# A nanobody on the helical face of a DUF3820 family protein

The surface this nanobody covers on its target, a DUF3820 family protein, is mostly helical, with leucines flanked by acidic side chains and a stretch of loop alongside.

Target sequence: MHDLSFGLHAECLYFPRLLNDTTAPAMTPETLELLVTREMPFGKYKGRILADLPGPYLNWFAREGFPKGELGGLLALMQEIDHNGLSDLLDPLRAKHGKPKPRH

Starting nanobody: QVQLVESGGGLVQAGGTLKLSCAASGSTSGIVQMAWYRQAPGKQRELVASILIFGKIKYADSVKGRFTISKDNAENTLYLRMNSLKPEDTAVYYCKAMKPYYYTIPSYWGQGTQVTVSS

Computed backbone of the complex, before any changes:
Amino acid sequence: MHDLSFGLHAECLYFPRLLNDTTAPAMTPETLELLVTREMPFGKYKGRILADLPGPYLNWFAREGFPKGELGGLLALMQEIDHNGLSDLLDPLRAKHGKPKPRH
Amino acid sequence: QVQLVESGGGLVQAGGTLKLSCAASGSTSGIVQMAWYRQAPGKQRELVASILIFGKIKYADSVKGRFTISKDNAENTLYLRMNSLKPEDTAVYYCKAMKPYYYTIPSYWGQGTQVTVSS
């Protein structure tokens, strides 16, 4: 069973929905860890860890398309976490890596 | 696939106690959140309590201090102990589990158990 949604945007290659990709790894706790360790490599929020990207920015990717490859998957996952109000799921991982939630 | 079966609902007088159970089966490894929701007639389904995989718990304000969520990981069973029940707690109570799948976090729902609190 596969779900996802994607689109196209100017900074990145189109990231098509991969509903039939049965070779993609199942999400693991180590995958969530990447959200607090990987930095956005381009754009308005270059240098921020992916977990600190604002919801509207993630939603823009969801409408226009996520980048191809691992970055696109992590951005999609972060958007899903944010959309479902699950951001606190990352708290133990943030503590592990010294990346506390930003102030408002 | 995750299947959820709720039990423990029933009719109880105001001030009474009930304990709901939700047995999870199927591919339960990797569940990151479980929760209880409720829906009264004519109202939207609302969160009652949730528990994350590492134990962080949230409650709706209307049930804080009266309800306790817990999970038995060995039995893959979620519980809701409901004390000091009020007529406004009358609703169908639903169990939810969230399990990541690739780049999404789908939800799985039980069919619900009726709780009726008489005045």
């Amino acid at each position: 069973m596969h779900d996802l949604s994607f689109g196209l945007h100017a900074e990145c290659l189109y990231f098509p929905r991969l509903l039939n990709d049965t070779t993609a790894p199942a999400m693991t706790p180590e995958t969530l860890e990447l959200l607090v360790t990987r930095e956005m490599p381009f754009g308005k929020y270059k240098g921020r860890i992916l977990a600190d990207l604002p919801g509207p920015y993630l939603n823009w990717f969801a409408r226009e398309g996520f980048p191809k490859g691992e970055l696109g998957g992590l951005l999609a996952l972060m958007q899903e976490i944010d959309h479902n109000g699950l951001s606190d799921l990352l708290d133990p991982l943030r503590a592990k890596h010294g990346k506390p939630k930003p102030r408002h | 696939q995750v299947q959820l079966v709720e039990s423990g609902g029933g009719l109880v007088q105001a001030g009474g106690t009930l304990k709901l159970s939700c047995a999870a089966s199927g591919s339960t490894s990797g569940i990151v959140q479980m929760a209880w929701y409720r829906q009264a007639p004519g109202k939207q389904r609302e969160l009652v309590a949730s528990i994350l995989i590492f134990g962080k718990i949230k409650y709706a304000d209307s049930v804080k201090g009266r309800f306790t969520i817990s999970k038995d990981n060995a039995e893959n069973t979620l519980y809701l102990r409901m004390n000091s029940l009020k007529p406004e707690d009358t609703a169908v109570y639903y169990c939810k589990a969230m399990k990541p799948y690739y780049y999404t976090i789908p939800s799985y729902w039980g069919q619900g158990t009726q709780v009726t609190v008489s005045s």

Numbering runs sequentially along each chain rather than following an antibody scheme. All structures and effects on binding here come from computational prediction, not measurement. Each round makes substitutions in the parent, the best binder so far.

## CDR3 and CDR1

Round 1 is P100L in CDR3, where the proline rests against target Met27. Once it is made, the binder is predicted to grip more tightly, and this becomes the parent. The pose shifts and Leu100 meets target Leu32 and Leu77, probably because its longer side chain reaches hydrophobic surface that proline cannot.

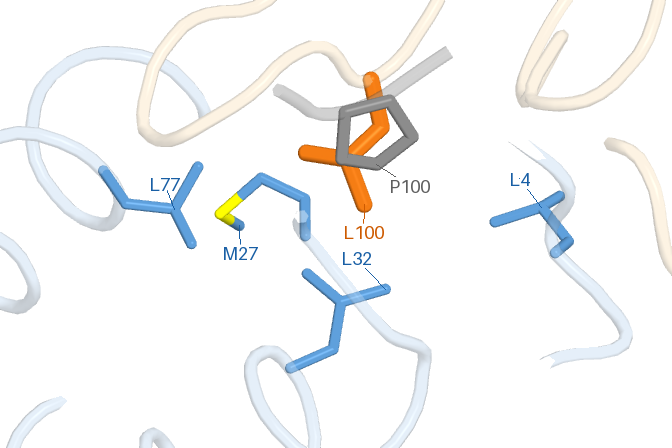
P100L near target Met27, Leu32 and Leu77, with the old side chain gray, the new one orange and target residues blue. The close-ups each come from a single predicted structure, whose polar contacts are dashed; the description keeps to bonds found in a majority of the models.

Round 2 tries I31S in CDR1, at an isoleucine with no consistent target contact. On a quick pass, it seems to hurt predicted binding badly. Ser31 makes no steady contact either, and the binder moves, gaining some contacts and losing others. These don't explain the drop, though the isoleucine may support the loop's shape.

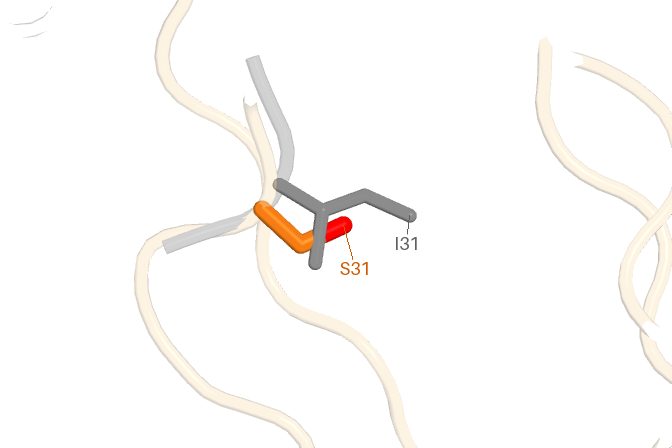
I31S, with the old binder laid onto the new pose and no target residue close enough to draw.

## Around target Asp88 and Pro92, and the neighboring loops

Round 3 combines F54L in CDR2 with Y101K in CDR3. Phe54 lies against target Asp88, Leu89 and Pro92, while Tyr101 grazes target Met27. With both present, predicted binding appears greatly diminished. No reliable pose emerges, and either substitution could be responsible.

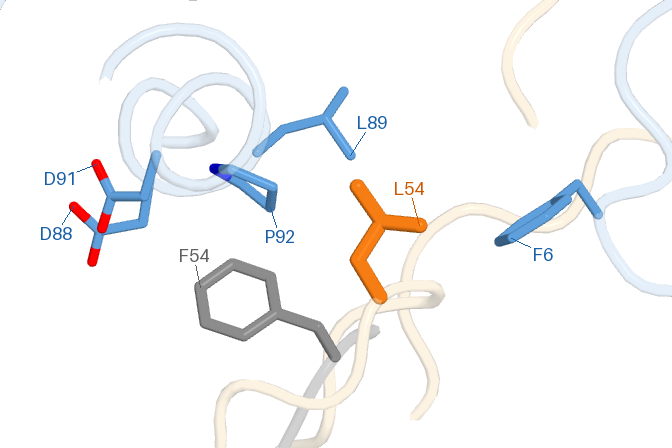
F54L near target Asp88, Leu89 and Pro92.

Round 4 pairs S29D and I31V, at CDR1 positions that lack steady target contacts. The variant is predicted to preserve affinity, and the parent stays. In a shifted pose, Asp29 touches target Pro25 and Val31 still has no regular partner. Valine may supply branched, nonpolar bulk that serine lacks, although Asp29 could be masking a cost.

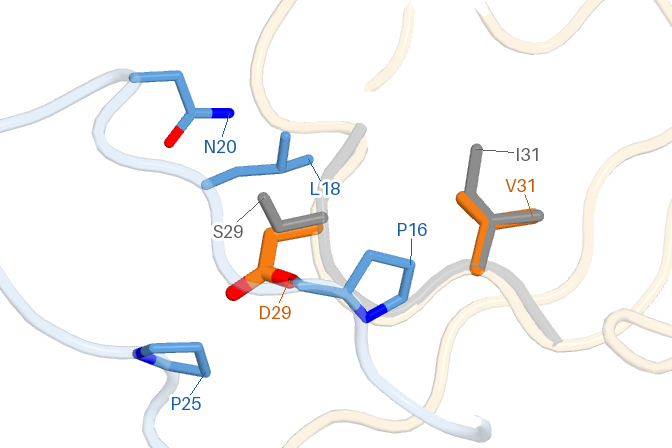
S29D and I31V near target Leu18 and Pro25, with the old binder laid onto the new pose.

Round 5 makes F54S alone, removing the ring that covers target Asp88, Leu89 and Pro92. The modelled grip becomes far looser. The binder has no dependable placement, suggesting that this patch needs more covering than serine offers.

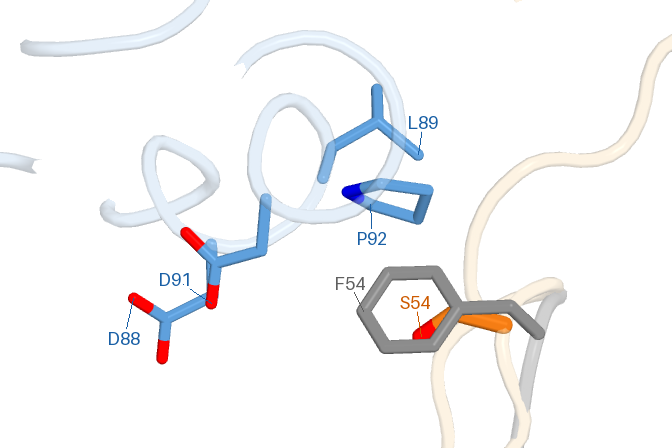
F54S near target Asp88, Leu89 and Pro92, with the variant laid onto the parent's pose.

Round 6 combines F54Y, at that same ring, with Y102G, at a CDR3 tyrosine now touching target Met27. The pair seems to help predicted binding, and both are carried forward. The pose adjusts, with Tyr54 keeping all three contacts and adding a hydrogen bond to the target's Asp88 backbone, while Gly102 brushes target Thr31. The extra bond or a more flexible CDR3 could account for the gain.

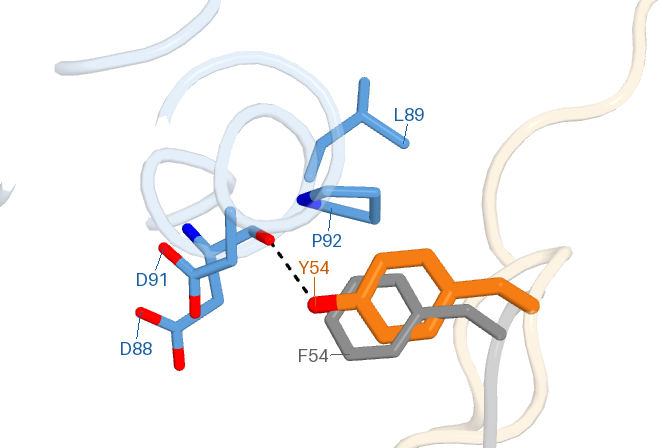
F54Y near target Asp88, Leu89 and Pro92.

Round 7 is V32S in CDR1, where the valine sits against target Leu89. In its presence, computed binding appears sharply reduced. Ser32 still touches that leucine, but the binder shifts and its Leu100 leaves target Leu77. A small polar group is presumably a poor partner for leucine.

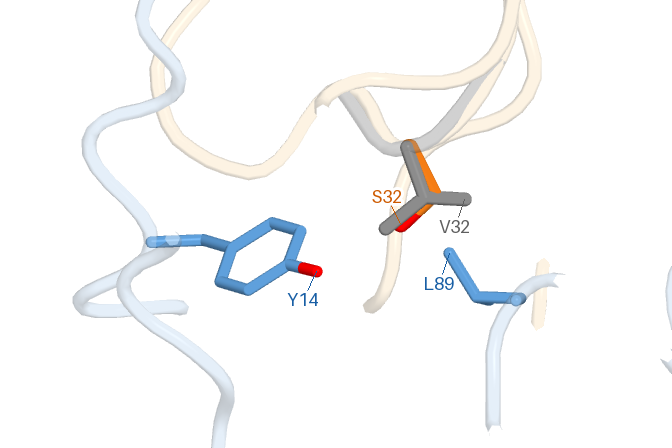
V32S near target Tyr14 and Leu89, with the old binder laid onto the new pose.

Round 8 tests T104S in CDR3, where the threonine only skims target Leu77 and Glu80. This variant comes out as affinity-preserving in the prediction and is not adopted. Despite a pose shift, serine makes the same glancing contacts, so the lost methyl group probably contributes little.

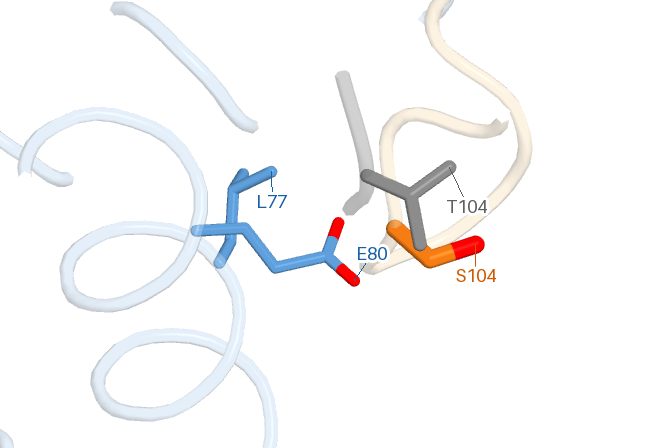
T104S near target Leu77 and Glu80.

Round 9 brings L52H to CDR2, where the leucine leans on target Asp88. The expected grip is looser than the parent's. In the altered pose, His52 touches target Asp88 and Leu89, and binder Ile53 also settles on Leu89, but Tyr54 loses its packing and hydrogen bond with Asp88. Disturbing that neighbor may outweigh the added contacts.

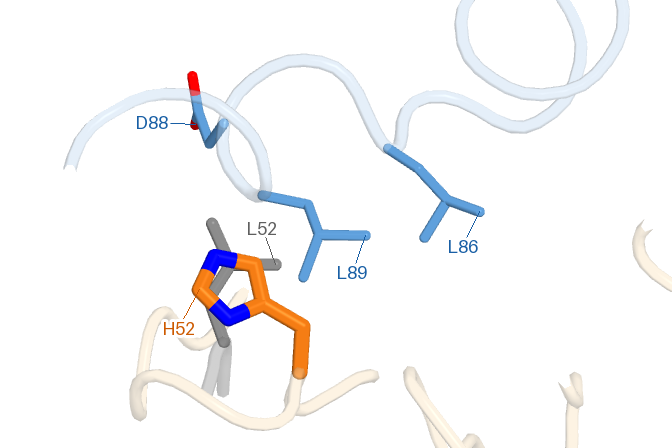
L52H near target Leu86, Asp88 and Leu89.

Round 10 is Y54N, replacing the tyrosine that hydrogen-bonds to target Asp88 and lies across it, Leu89 and Pro92. It seems to hurt modelled binding severely. The binder repositions, and Asn54 retains the backbone hydrogen bond but none of the packing. The bond apparently cannot stand in for the ring.

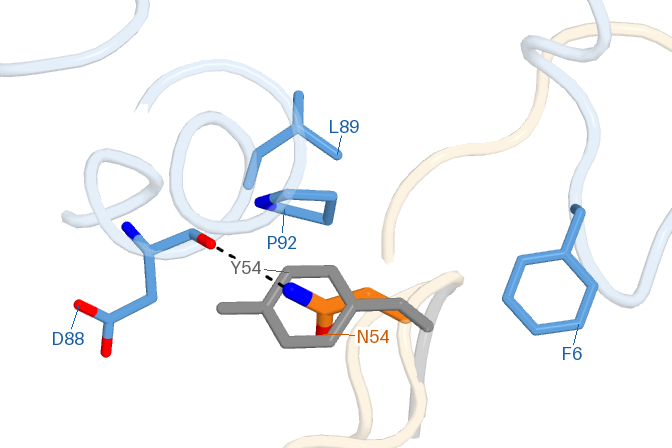
Y54N near target Asp88, Leu89 and Pro92, with the old binder laid onto the new pose.

## CDR3 near target Gly73 and Leu77

Round 11 tries Y103V, at a tyrosine contacting target Thr31, Gly73 and Leu74. With valine there, predicted binding appears diminished. The pose changes, Val103 meets target Leu19, Gly73 and Leu77, and binder Tyr54 stops packing against target Asp88. Glycine leaves an open spot on a helix, which a broad ring probably fills better.

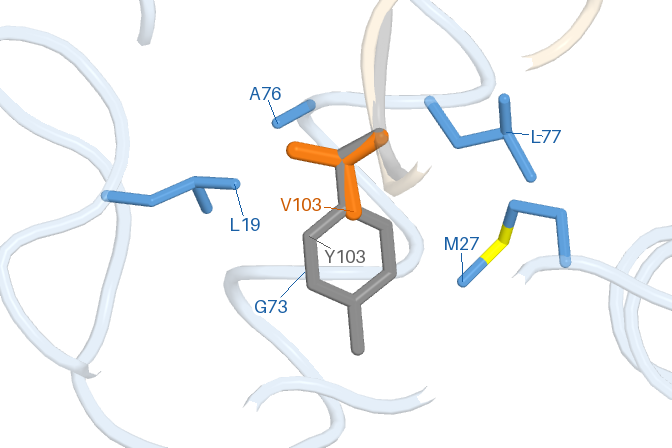
Y103V near target Leu19, Gly73 and Leu77, with the old binder laid onto the new pose.

Round 12 replaces the same tyrosine, over target Thr31, Gly73 and Leu74, through Y103P. The variant is predicted to lower affinity. As the binder shifts, Pro103 trades all three partners for target Leu18 and Ala76. Like valine, it may be too compact to span the original site.

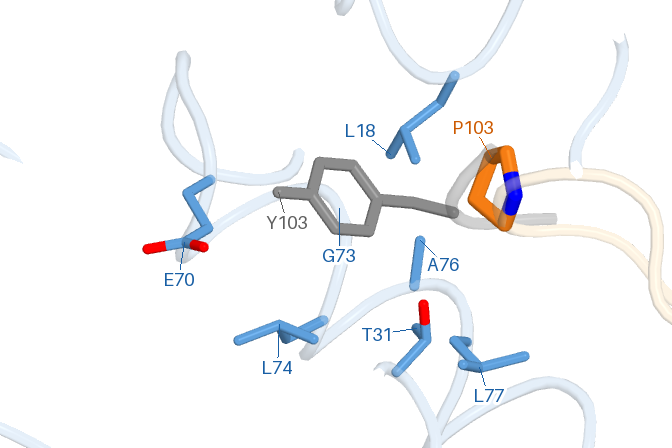
Y103P near target Leu18, Thr31, Gly73, Leu74 and Ala76.

Round 13 is L100E, at the leucine resting on target Leu32 and Leu77. Once it is made, the computed grip is much weaker. No trustworthy pose is found, plausibly because burying a charge among leucines is costly.

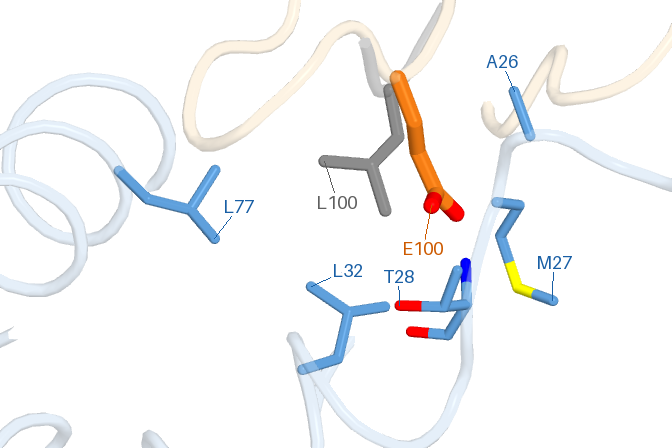
L100E near target Leu32 and Leu77, with the variant laid onto the parent's pose.

## CDR2 and CDR3 around target Leu89

Round 14 joins Y54F and L100F. Tyr54 has its hydrogen bond and packing around target Asp88, Leu89 and Pro92, and Leu100 contacts target Leu32 and Leu77. Together they seem to hurt predicted binding. In the new pose, Phe54 keeps the packing without the bond, Phe100 adds target Met27 and Leu89, and binder Ile105 loses target Leu77. The missing hydroxyl or crowding by Phe100 could be responsible.

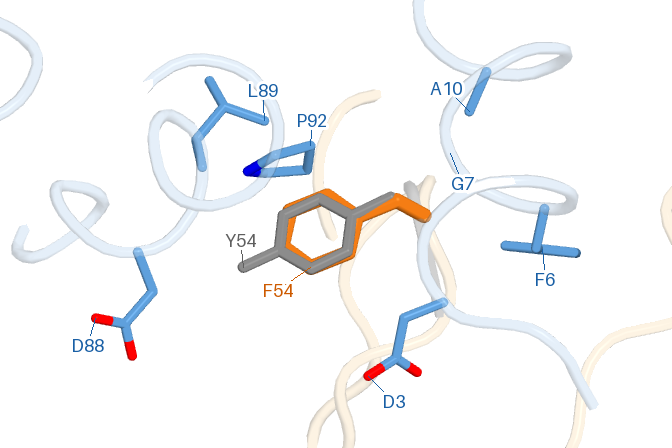
Y54F near target Asp88, Leu89 and Pro92, with the old binder laid onto the new pose.

Round 15 makes I53Y in CDR2, where the isoleucine hardly reaches target Leu89. In its presence, predicted binding appears greatly enhanced, making this the new parent. Tyr53 lies against target Pro29, Leu89 and Pro92 and hydrogen-bonds to the Leu89 backbone. The shift also brings binder Leu52 onto Leu89, while binder Gln33, Lys56 and Met98 each give up a packing contact. The ring likely pays off by bridging the target's loop and helix.

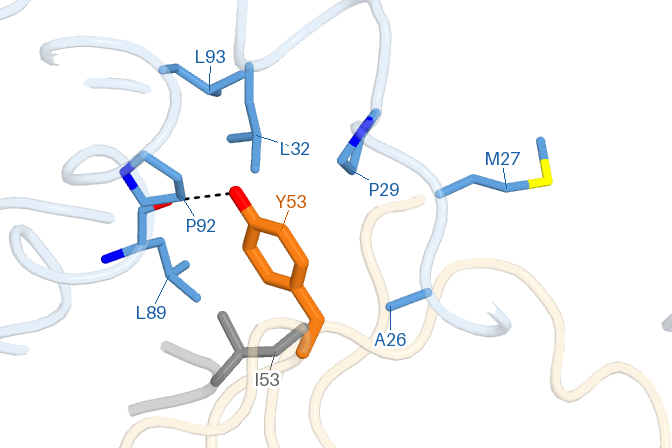
I53Y near target Pro29, Leu89 and Pro92.

Round 16 combines Y54F with G102I. Tyr54 bonds to the target's Asp88 backbone and covers Leu89 and Pro92, while Gly102 grazes target Thr31. The variant is predicted to lower affinity substantially, so the parent stays. The pose moves, and Phe54 loses the bond, though it and binder Lys56 now pack against target Asp88. Ile102 only brushes target Tyr14, Thr31 and Leu77. Losing the hydroxyl, stiffening CDR3 or both may explain the drop.

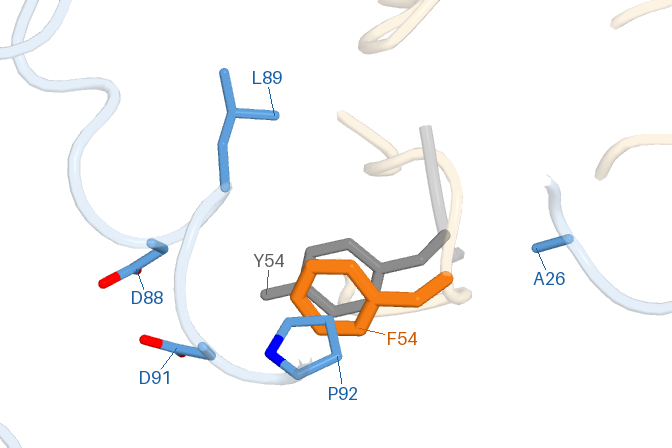
Y54F near target Asp88, Leu89 and Pro92.

## The whole interface

The best design is the round 15 parent, carrying I53Y, F54Y, P100L and Y102G. It has a confidently modelled interface and is predicted to bind far better than the starting nanobody.

Final nanobody: QVQLVESGGGLVQAGGTLKLSCAASGSTSGIVQMAWYRQAPGKQRELVASILYYGKIKYADSVKGRFTISKDNAENTLYLRMNSLKPEDTAVYYCKAMKLYGYTIPSYWGQGTQVTVSS

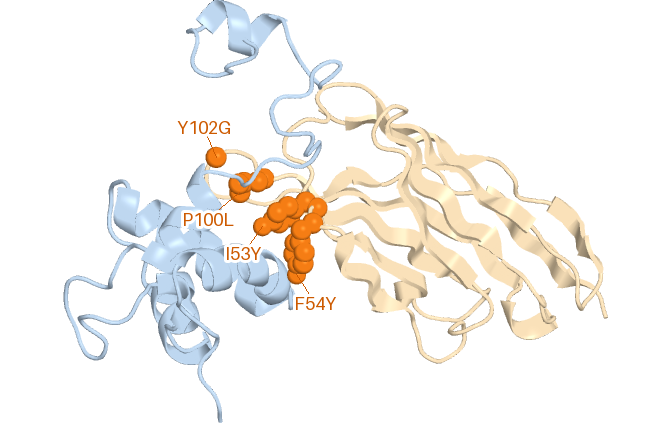
The final complex, with the target pale blue, the binder pale orange and side chains that differ from the start as orange spheres.

The predictions favor tyrosines at binder positions 53 and 54, covering target Leu89 and Pro92 and hydrogen-bonding to the helix backbone, although the Tyr54 hydroxyl is never tested alone. Nonpolar Val32 and Leu52 complete that patch. In CDR3, they favor leucine at 100 against target Pro29, Leu32 and Leu77, and a broad ring at 103 over target Gly73.

Binder Lys56 and Lys58 form salt bridges with target Asp88, and Lys56 also with Asp91. Binder Met98 covers target Leu86, and Ile105 covers target Leu77 and Ile81. None of these four is varied, so their importance is untested.

In the binder, the predictions argue against small polar residues at 31, 32 and 54, histidine at 52, a negative charge at 100, and compact side chains at 103.